Mutating an antibody Fv against an archaeal DUF2769 protein

The target is a DUF2769 domain-containing protein from Archaea: MPEEMSPEEMEQKKEMVISMCICPSCPSWVECGEKGGYCFPTIGKSDCINEESGCICGGCPVTEEMGLTNVYYCTRGSEKEQLGK

The starting Fv has a heavy chain (HC) and a light chain (LC), each numbered sequentially: VH: DVQLQESGPSLVKPSQTLSLTCSVTGDSVKNGLWSWIRKFPGNRLEYMGYVDEDGRAYYNPSLKSRISITRDTSKNQYYLDLNSVTTEDTATYYCANFMLGYWGQGTLVTVSA VL: DIVLTQSPATLSVTPGNSVSLSCRASQSVYINLHWYQQKSHESPRLLIKYASTLESGIPSRFSGSGSGTDFTLSINSVETEDFGMYFCQQSRVHPFTFGGGTKLEIK

The predicted pose of the binder on its target:
């Protein structure tokens, strides 16, 4: 089980994820002012991306860094949300 | 360790299709995203495209409909086809993983009459 | 496409001296900027990933800095094995693009 993070630690990790994010290069990406990071628990699924037109999450550095196991976070929700199903 | 190696012809005539193979060892082609890159004379590098984990390919718009990237998971290989080549397609071609941490040795392809 | 402009085009240096190479992006790539070395007849070799993270096995005399649009690769006390081409590459927006390169050569 991951360690519980403080709200401040959570926000710092969120900012790091957004900085490393390659979602804007994804075939499913829709430009709507979002910054990506849909895999992260406090971001979750996109309000703008509705079609699964290809996924690069398996090659994303955040996947390796955070040990992520799912795909299509943009349409299906964060890692935590998908594992909760 | 992951290793990639390009193979194919070194000379292709204008208007023909350039076809290259990348052989991958140390990982399964099914388990990743895999890229083609080329380097022109004069040291200009161009990212050509990739094939994803579902076997779908995504291409640099500069190559439009001339490019095809495919894979064969049973042979642990993926491929580049570039149609209707001209002398401007003369370059060293590299295969690499998606984020370009592992590269093949590169193969020079000359397009000449 | 995001254009990466590298400067200078050529940098002549005496071994033992330090140098800095510049890469400027036409729009923000956040920290999705990577540095490669390519020696004659070799494939590119990843040096720095995500602007400042040293790739495993790369000597600590290499370092990277910057974010957004302005990035620097620094080589402290250049060694003779460091001569060759250096490229930056962005992975924020498809298609990924490379800079035009800086040639590091012996003075």
């Amino acid at each position: 089980m991951p360690e519980e993070m403080s709200p401040e630690e959570m926000e710092q990790k969120k900012e790091m994820v957004i900085s490393m994010c390659i979602c804007p290069s994804c075939p499913s990406w829709v430009e709507c002012g979002e910054k990506g990071g849909y895999c992260f628990p406090t971001i979750g699924k996109s309000d703008c991306i509705n079609e699964e037109s290809g996924c690069i999450c398996g090659g994303c550095p955040v996947t390796e860094e955070m040990g992520l196991t799912n795909v299509y976070y943009c349409t299906r929700g964060s890692e935590k949300e998908q594992l909760g199903k | 360790d992951v290793q990639l190696q390009e193979s194919g012809p070194s000379l292709v005539k204008p208007s023909q299709t350039l076809s290259l193979t990348c052989s991958v060892t140390g990982d399964s082609v099914k388990n990743g995203l895999w890229s083609w890159i080329r380097k022109f004379p004069g040291n200009r590098l161009e990212y050509m495209g990739y094939v994803d984990e579902d076997g779908r390919a995504y291409y640099n718009p500069s190559l439009k409909s001339r490019i095809s990237i495919t894979r064969d998971t049973s042979k642990n290989q993926y491929y580049l086809d570039l149609n209707s080549v001209t002398t401007e397609d003369t370059a060293t071609y590299y295969c690499a993983n998606f984020m370009l941490g592992y590269w093949g040795q590169g193969t020079l392809v000359t397009v000449s009459a | 496409d995001i254009v990466l402009t590298q400067s200078p085009a050529t940098l002549s240096v005496t071994p033992g001296n330090s140098v800095s190479l510049s890469c400027r992006a036409s729009q923000s790539v956040y920290i999705n900027l990577h540095w490669y070395q390519q020696k004659s007849h070799e494939s590119p070799r990843l040096l720095i990933k995500y602007a400042s993270t040293l790739e495993s096995g790369i000597p600590s005399r290499f370092s990277g800095s910057g974010s957004g649009t302005d990035f620097t690769l620094s080589i402290n006390s250049v060694e003779t094995e460091d001569f060759g081409m250096y490229f930056c590459q962005q992975s924020r927006v498809h298609p990924f693009t490379f800079g035009g390169g800086t040639k590091l050569e012996i003075k």

All structures and binding outcomes here are computational predictions, and none comes from an assay.

Would you agree that HC Y58F with LC I31L improves the starting design? HC Y58 packs against target P27 and hydrogen-bonds to the target S53 backbone, while LC I31 rests on target S19 and M20.

The prediction agrees, and this variant becomes the reference, the best design so far, on which further mutations are made. HC F58 keeps the packing without the bond. LC L31 adds target M16 and a backbone bond to target S19, and HC R56 bonds to the target E52 backbone. These gains may outweigh the lost hydroxyl.

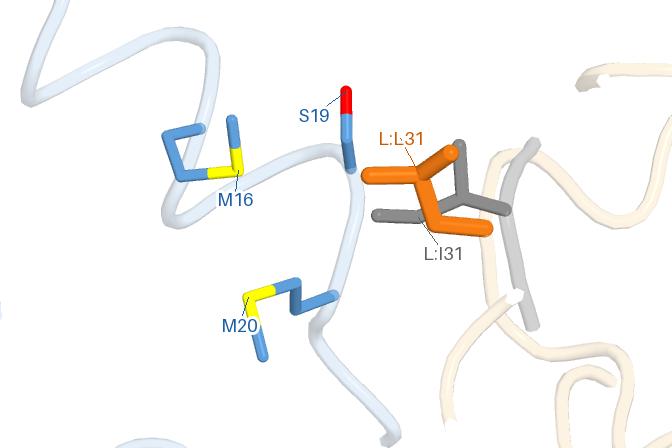
LC I31L is shown with the old side chain gray, the new one orange, and target M16, S19 and M20 blue. In every panel, a dashed line is a polar contact in that particular model; only those that persist from model to model count as bonds in the text.

Should we expect improvement from HC D52F with LC V93H? HC D52 grazes target G54 and C55, and LC V93 grazes target S25.

No meaningful change is predicted, so the reference stays. HC F52 packs against target P27, G54, C55 and I56, while LC H93 remains peripheral. The added contact brings no evident benefit.

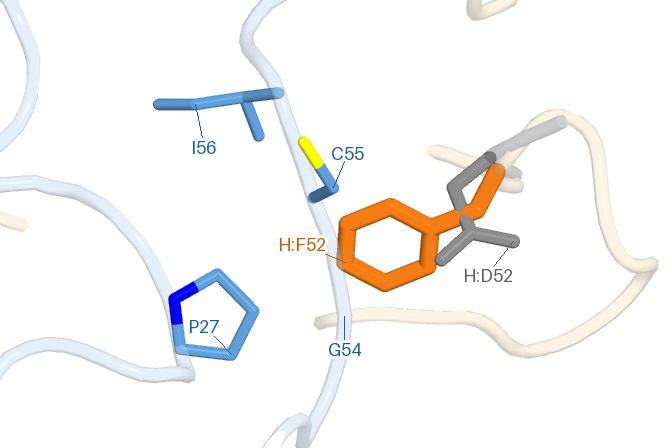
HC D52F is shown with target P27, G54, C55 and I56.

Does LC N32F raise, lower or preserve binding? The asparagine lies against target M20 and hydrogen-bonds to the target C21 backbone.

It sharply lowers predicted binding, and no reliable complex emerges. A phenyl ring cannot make that bond and is probably too bulky here.

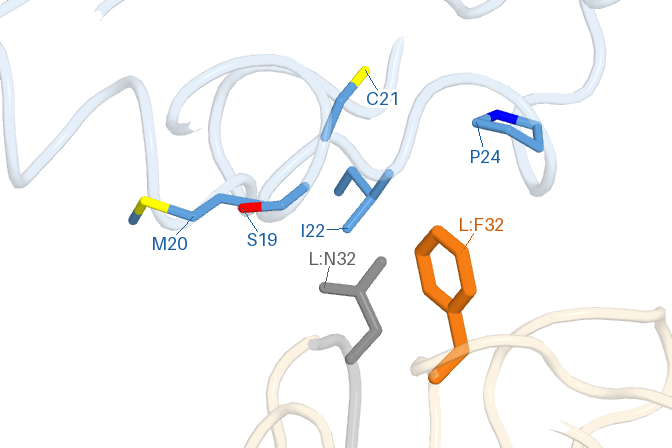
LC N32F is shown near target M20, C21 and I22.

Suppose someone says LC S91D, at a serine just brushing target I22 and S25, makes a better binder. Do you agree?

The prediction disagrees: it binds worse. The aspartate makes the same faint contacts, so the cost may come from partly burying a charge without a partner.

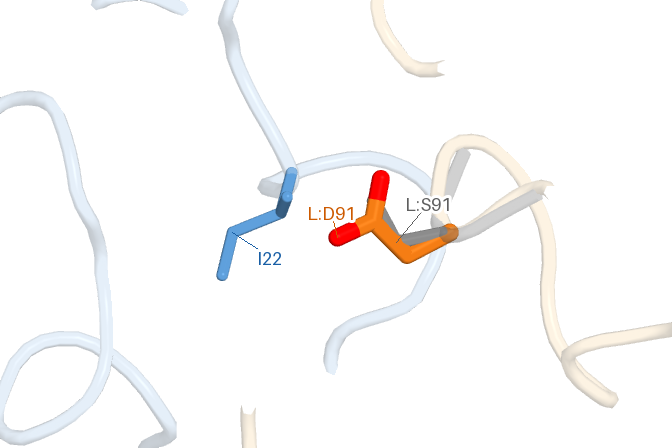
LC S91D is shown beside target I22.

Would HC R56K, HC M99F and LC R92Y together improve binding? HC R56 bonds to the backbone of target E52 and S53, and HC M99 touches target I22. LC R92 packs against target P24 and bonds to the backbone of target I18, C21 and S25.

No, expect a large decline, with no dependable bound arrangement. Losing the arginines' hydrogen bonds is a plausible cause, though no mutation is isolated.

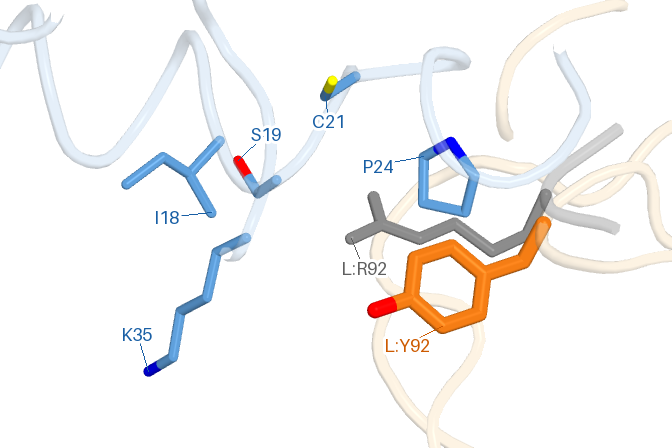
LC R92Y is shown near target I18, C21 and P24.

Consider HC L33F with HC R56Y. The leucine sits against target I56 and G58, and the arginine bonds to target E52 and S53. Does binding rise, fall or hold?

Predicted binding falls steeply, and the Fv cannot be placed with confidence. One ring may crowd the leucine's site, while the other may fail to replace the arginine's bonds.

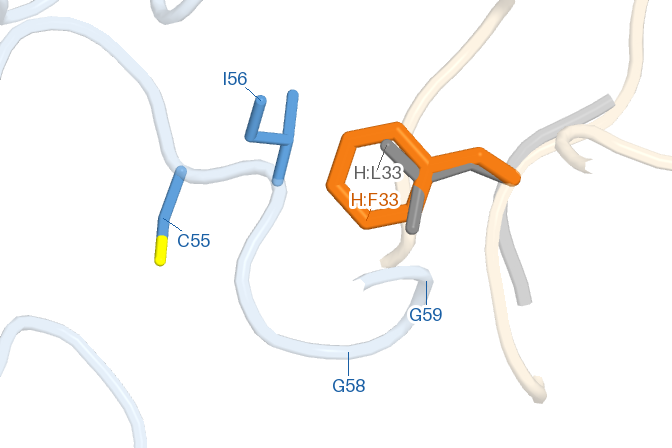
HC L33F is laid onto the reference pose near target I56 and G58.

HC F98 packs against target I56 and G59. Would you agree that HC F98M makes a better binder?

The prediction disagrees strongly, giving much worse binding and no trustworthy pose. Since methionine is also hydrophobic, this lone mutation suggests that the ring's broad, rigid shape matters.

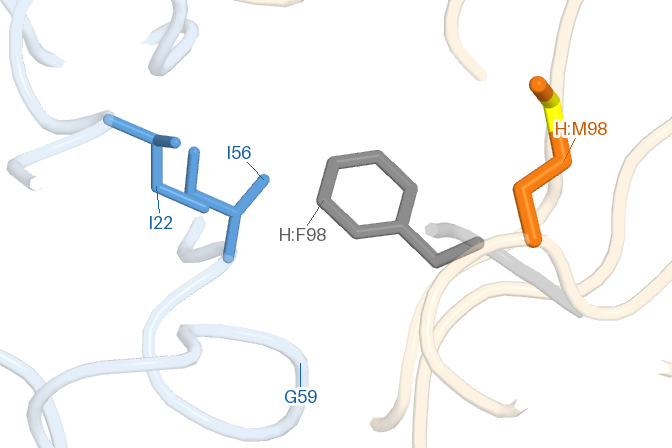
HC F98M is laid onto the reference pose with target I22, I56 and G59.

Should HC R56D, LC L31I and LC H94V improve matters? HC R56 bonds to target E52 and S53, LC L31 contacts target M16, S19 and M20, and LC H94 touches target S25.

No, a severe decline is predicted, with the pose uncertain. Isoleucine was tolerated in the starting design. The charge reversal is a suspect, since aspartate cannot donate bonds to backbone carbonyls as arginine can.

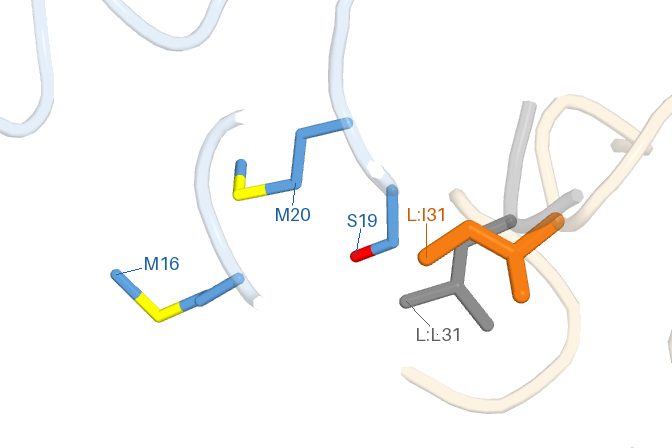
LC L31I is shown with target M16, S19 and M20.

What does HC D54E with LC Y50S do to binding? HC D54 only skims target Y72, while LC Y50 lies against target M20 and P61.

It raises predicted binding, and both mutations enter the reference. HC E54 hydrogen-bonds to target Y72, probably thanks to its longer reach. LC S50 gives up most of the packing and LC N32 stops packing against target M20, but LC K49 forms a salt bridge with target E64. HC F98 and HC M99 gain target I22 and G59, respectively. Removing the ring may let the surfaces settle differently.

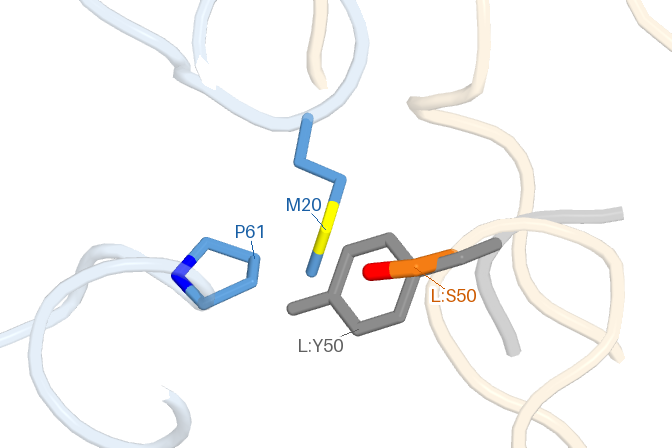
LC Y50S is shown with target M20 and P61.

LC V93 hardly reaches target S25. Is it fair to say LC V93Y makes a better binder?

Yes, it is predicted to bind better and becomes the reference. The tyrosine packs against target P24, and the favorable pairing of aromatic rings with proline likely explains the gain.

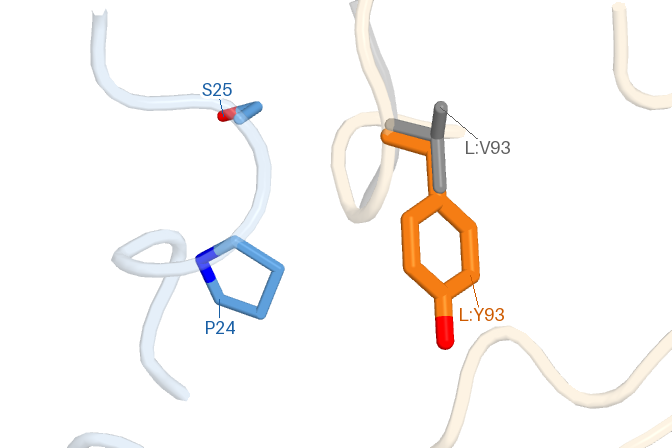
LC V93Y is shown with target P24 and S25.

Can we expect a gain from HC D52T, LC Y30T and LC H94V? HC D52 grazes target G54 and C55, LC Y30 rests on target S19, and LC H94 on target S25.

Yes, improvement is expected, and all three are carried forward. LC T30 adds a hydrogen bond to the target S19 backbone, LC V94 and LC F96 pack against target S25, and HC T52 stays marginal. LC N32 bonds to target C21, while LC R92 loses its bonds to target I18 and C21 and LC Y93 eases off target P24. The new bonds may compensate, but no single mutation can be credited.

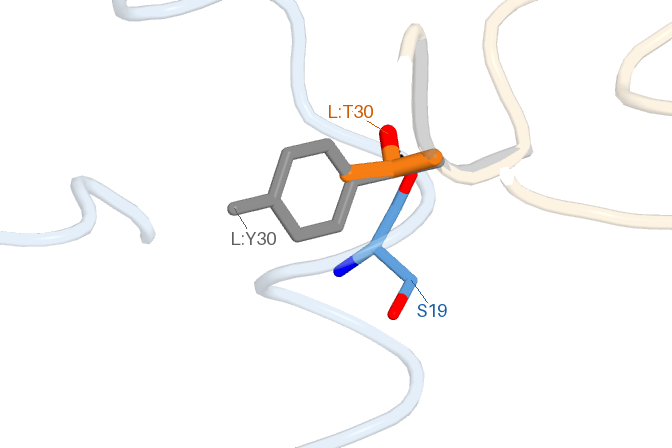
LC Y30T is shown beside target S19.

Does LC Y93M raise, lower or preserve binding, with the tyrosine now only brushing target P24 and S25?

It preserves predicted binding, and the reference stays. Methionine skims target S25, and LC R92 loses its backbone bond there. With the ring already loosely engaged, replacing it may cost little.

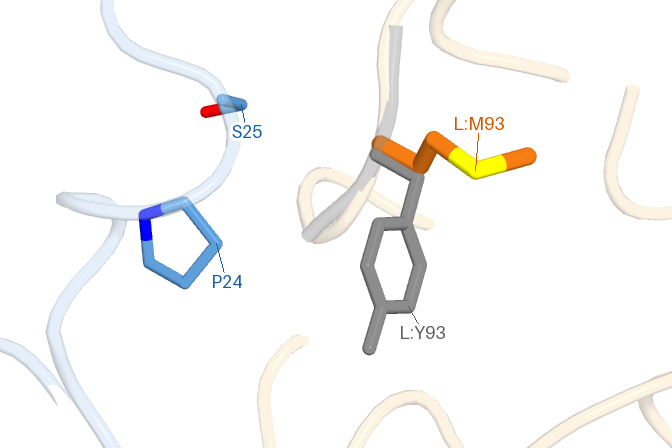
LC Y93M is shown with target P24 and S25.

Would you agree that HC E54D, HC F58E and LC Y93V make a better binder? HC E54 bonds to and packs against target Y72, HC F58 covers target P27 and G54, and LC Y93 brushes target P24 and S25.

The prediction disagrees: it binds far worse. HC D54 keeps its contacts, but HC E58 loses target G54, LC V93 has no steady partner, and LC R92 loses its bond to target S25. Putting a charge against target P27 may be the main cost, since the other mutations restore previously tolerated residues.

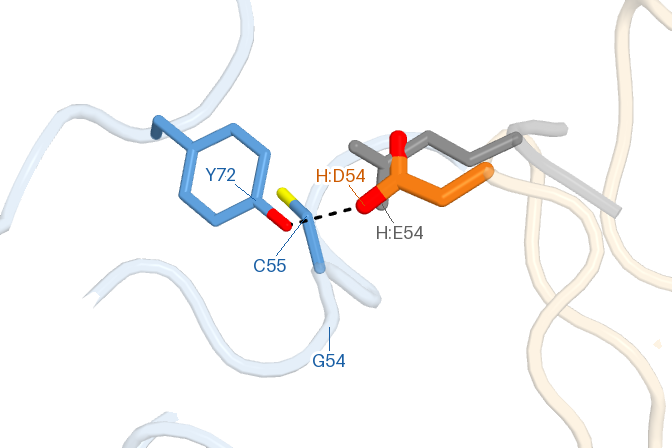
HC E54D is shown with target G54, C55 and Y72.

If we introduced LC V94G, removing a side chain that rests on target S25, should binding improve?

No, expect little change, so the reference keeps valine. That packing fades and LC N32 loses its bond to target C21. In a possible trade, LC R92 regains its bonds to target I18 and C21, and LC Y93 returns to target P24.

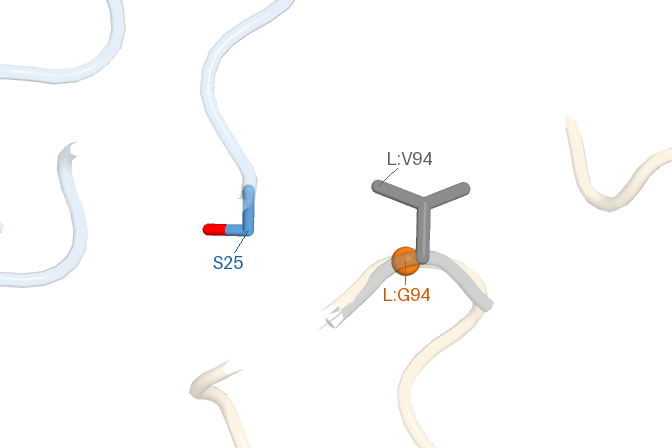
LC V94G is shown beside target S25.

Consider HC E53R, HC R56K and LC Y93L. HC E53 skims target G58 and V71, HC R56 bonds to target E52 and S53, and LC Y93 brushes target P24 and S25. How does binding respond?

Predicted binding drops sharply. HC R53 and LC L93 remain peripheral, but HC K56 loses the arginine's bonds and LC R92 its bond to target S25. Positive charge alone apparently cannot replace arginine's forked hydrogen-bond donor, though the other mutations may contribute.

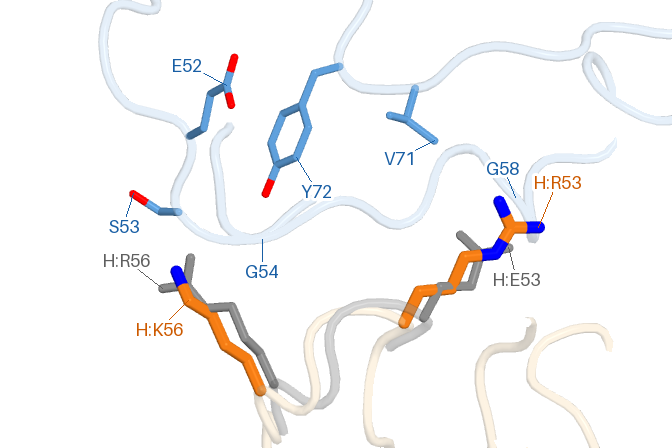
HC R56K and HC E53R are shown near target E52, S53, G58 and V71.

Do you agree that LC L31W, LC R92K and LC Y93I make a better binder? LC L31 packs against target S19 and M20 and LC R92 against target P24, with backbone bonds to target S19 and S25, respectively. LC Y93 lightly touches target P24 and S25.

The prediction disagrees, with far weaker binding and no credible pose. Tryptophan may be too large beside the target's helix, or lysine may fit poorly, but these effects cannot be separated.

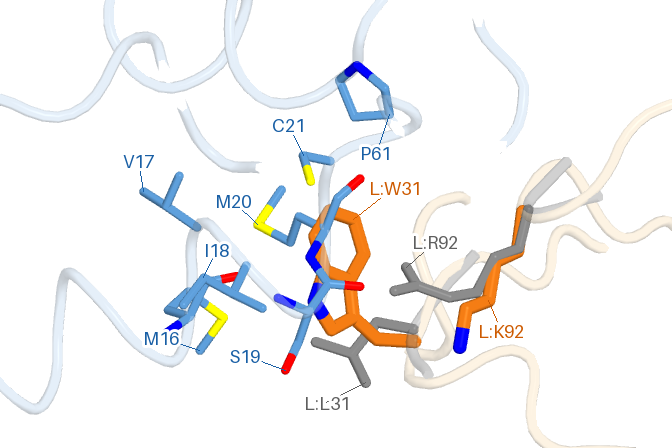
LC R92K and LC L31W are laid onto the reference pose near target I18, S19, M20 and C21.

The best design carries HC D52T, D54E and Y58F with LC Y30T, I31L, Y50S, V93Y and H94V, and is predicted to bind far better than the start: VH: DVQLQESGPSLVKPSQTLSLTCSVTGDSVKNGLWSWIRKFPGNRLEYMGYVTEEGRAFYNPSLKSRISITRDTSKNQYYLDLNSVTTEDTATYYCANFMLGYWGQGTLVTVSA VL: DIVLTQSPATLSVTPGNSVSLSCRASQSVTLNLHWYQQKSHESPRLLIKSASTLESGIPSRFSGSGSGTDFTLSINSVETEDFGMYFCQQSRYVPFTFGGGTKLEIK

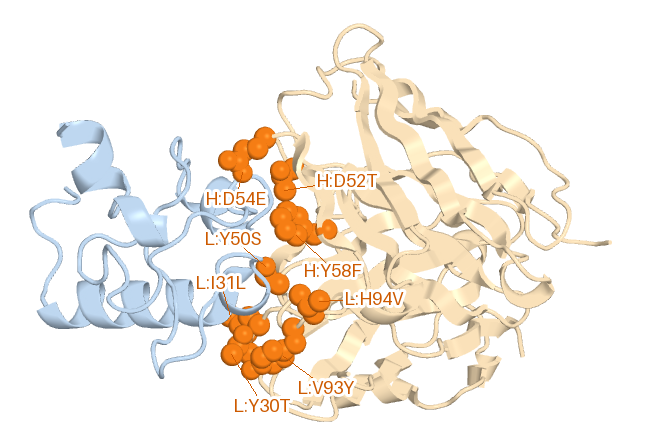
The final complex shows the target in pale blue, the binder in pale orange and the mutated side chains as orange spheres.

What does this target want from a binder? The predictions favor hydrophobic cover for target I22, I56, G58 and G59, supplied by HC L33, HC Y50, HC M99 and the ring of HC F98, plus an aromatic HC 58 against target P27. Around this patch they favor hydrogen bonds to the target's backbone from HC R56, LC T30 and LC N32, with LC L31 and LC R92 providing packing and backbone bonds. Glutamate at HC 54 for target Y72 is favored together with a small LC 50, a pairing that comes with a salt bridge from LC K49 to target E64. LC 93 suits tyrosine or methionine, while HC 52 and LC 94 appear tolerant.

The predictions most clearly disfavor phenylalanine at LC 32, methionine at HC 98 and aspartate at LC 91. Every variant replacing HC R56 or LC R92 also fares far worse, though always alongside other mutations, so keeping both arginines is the safer choice.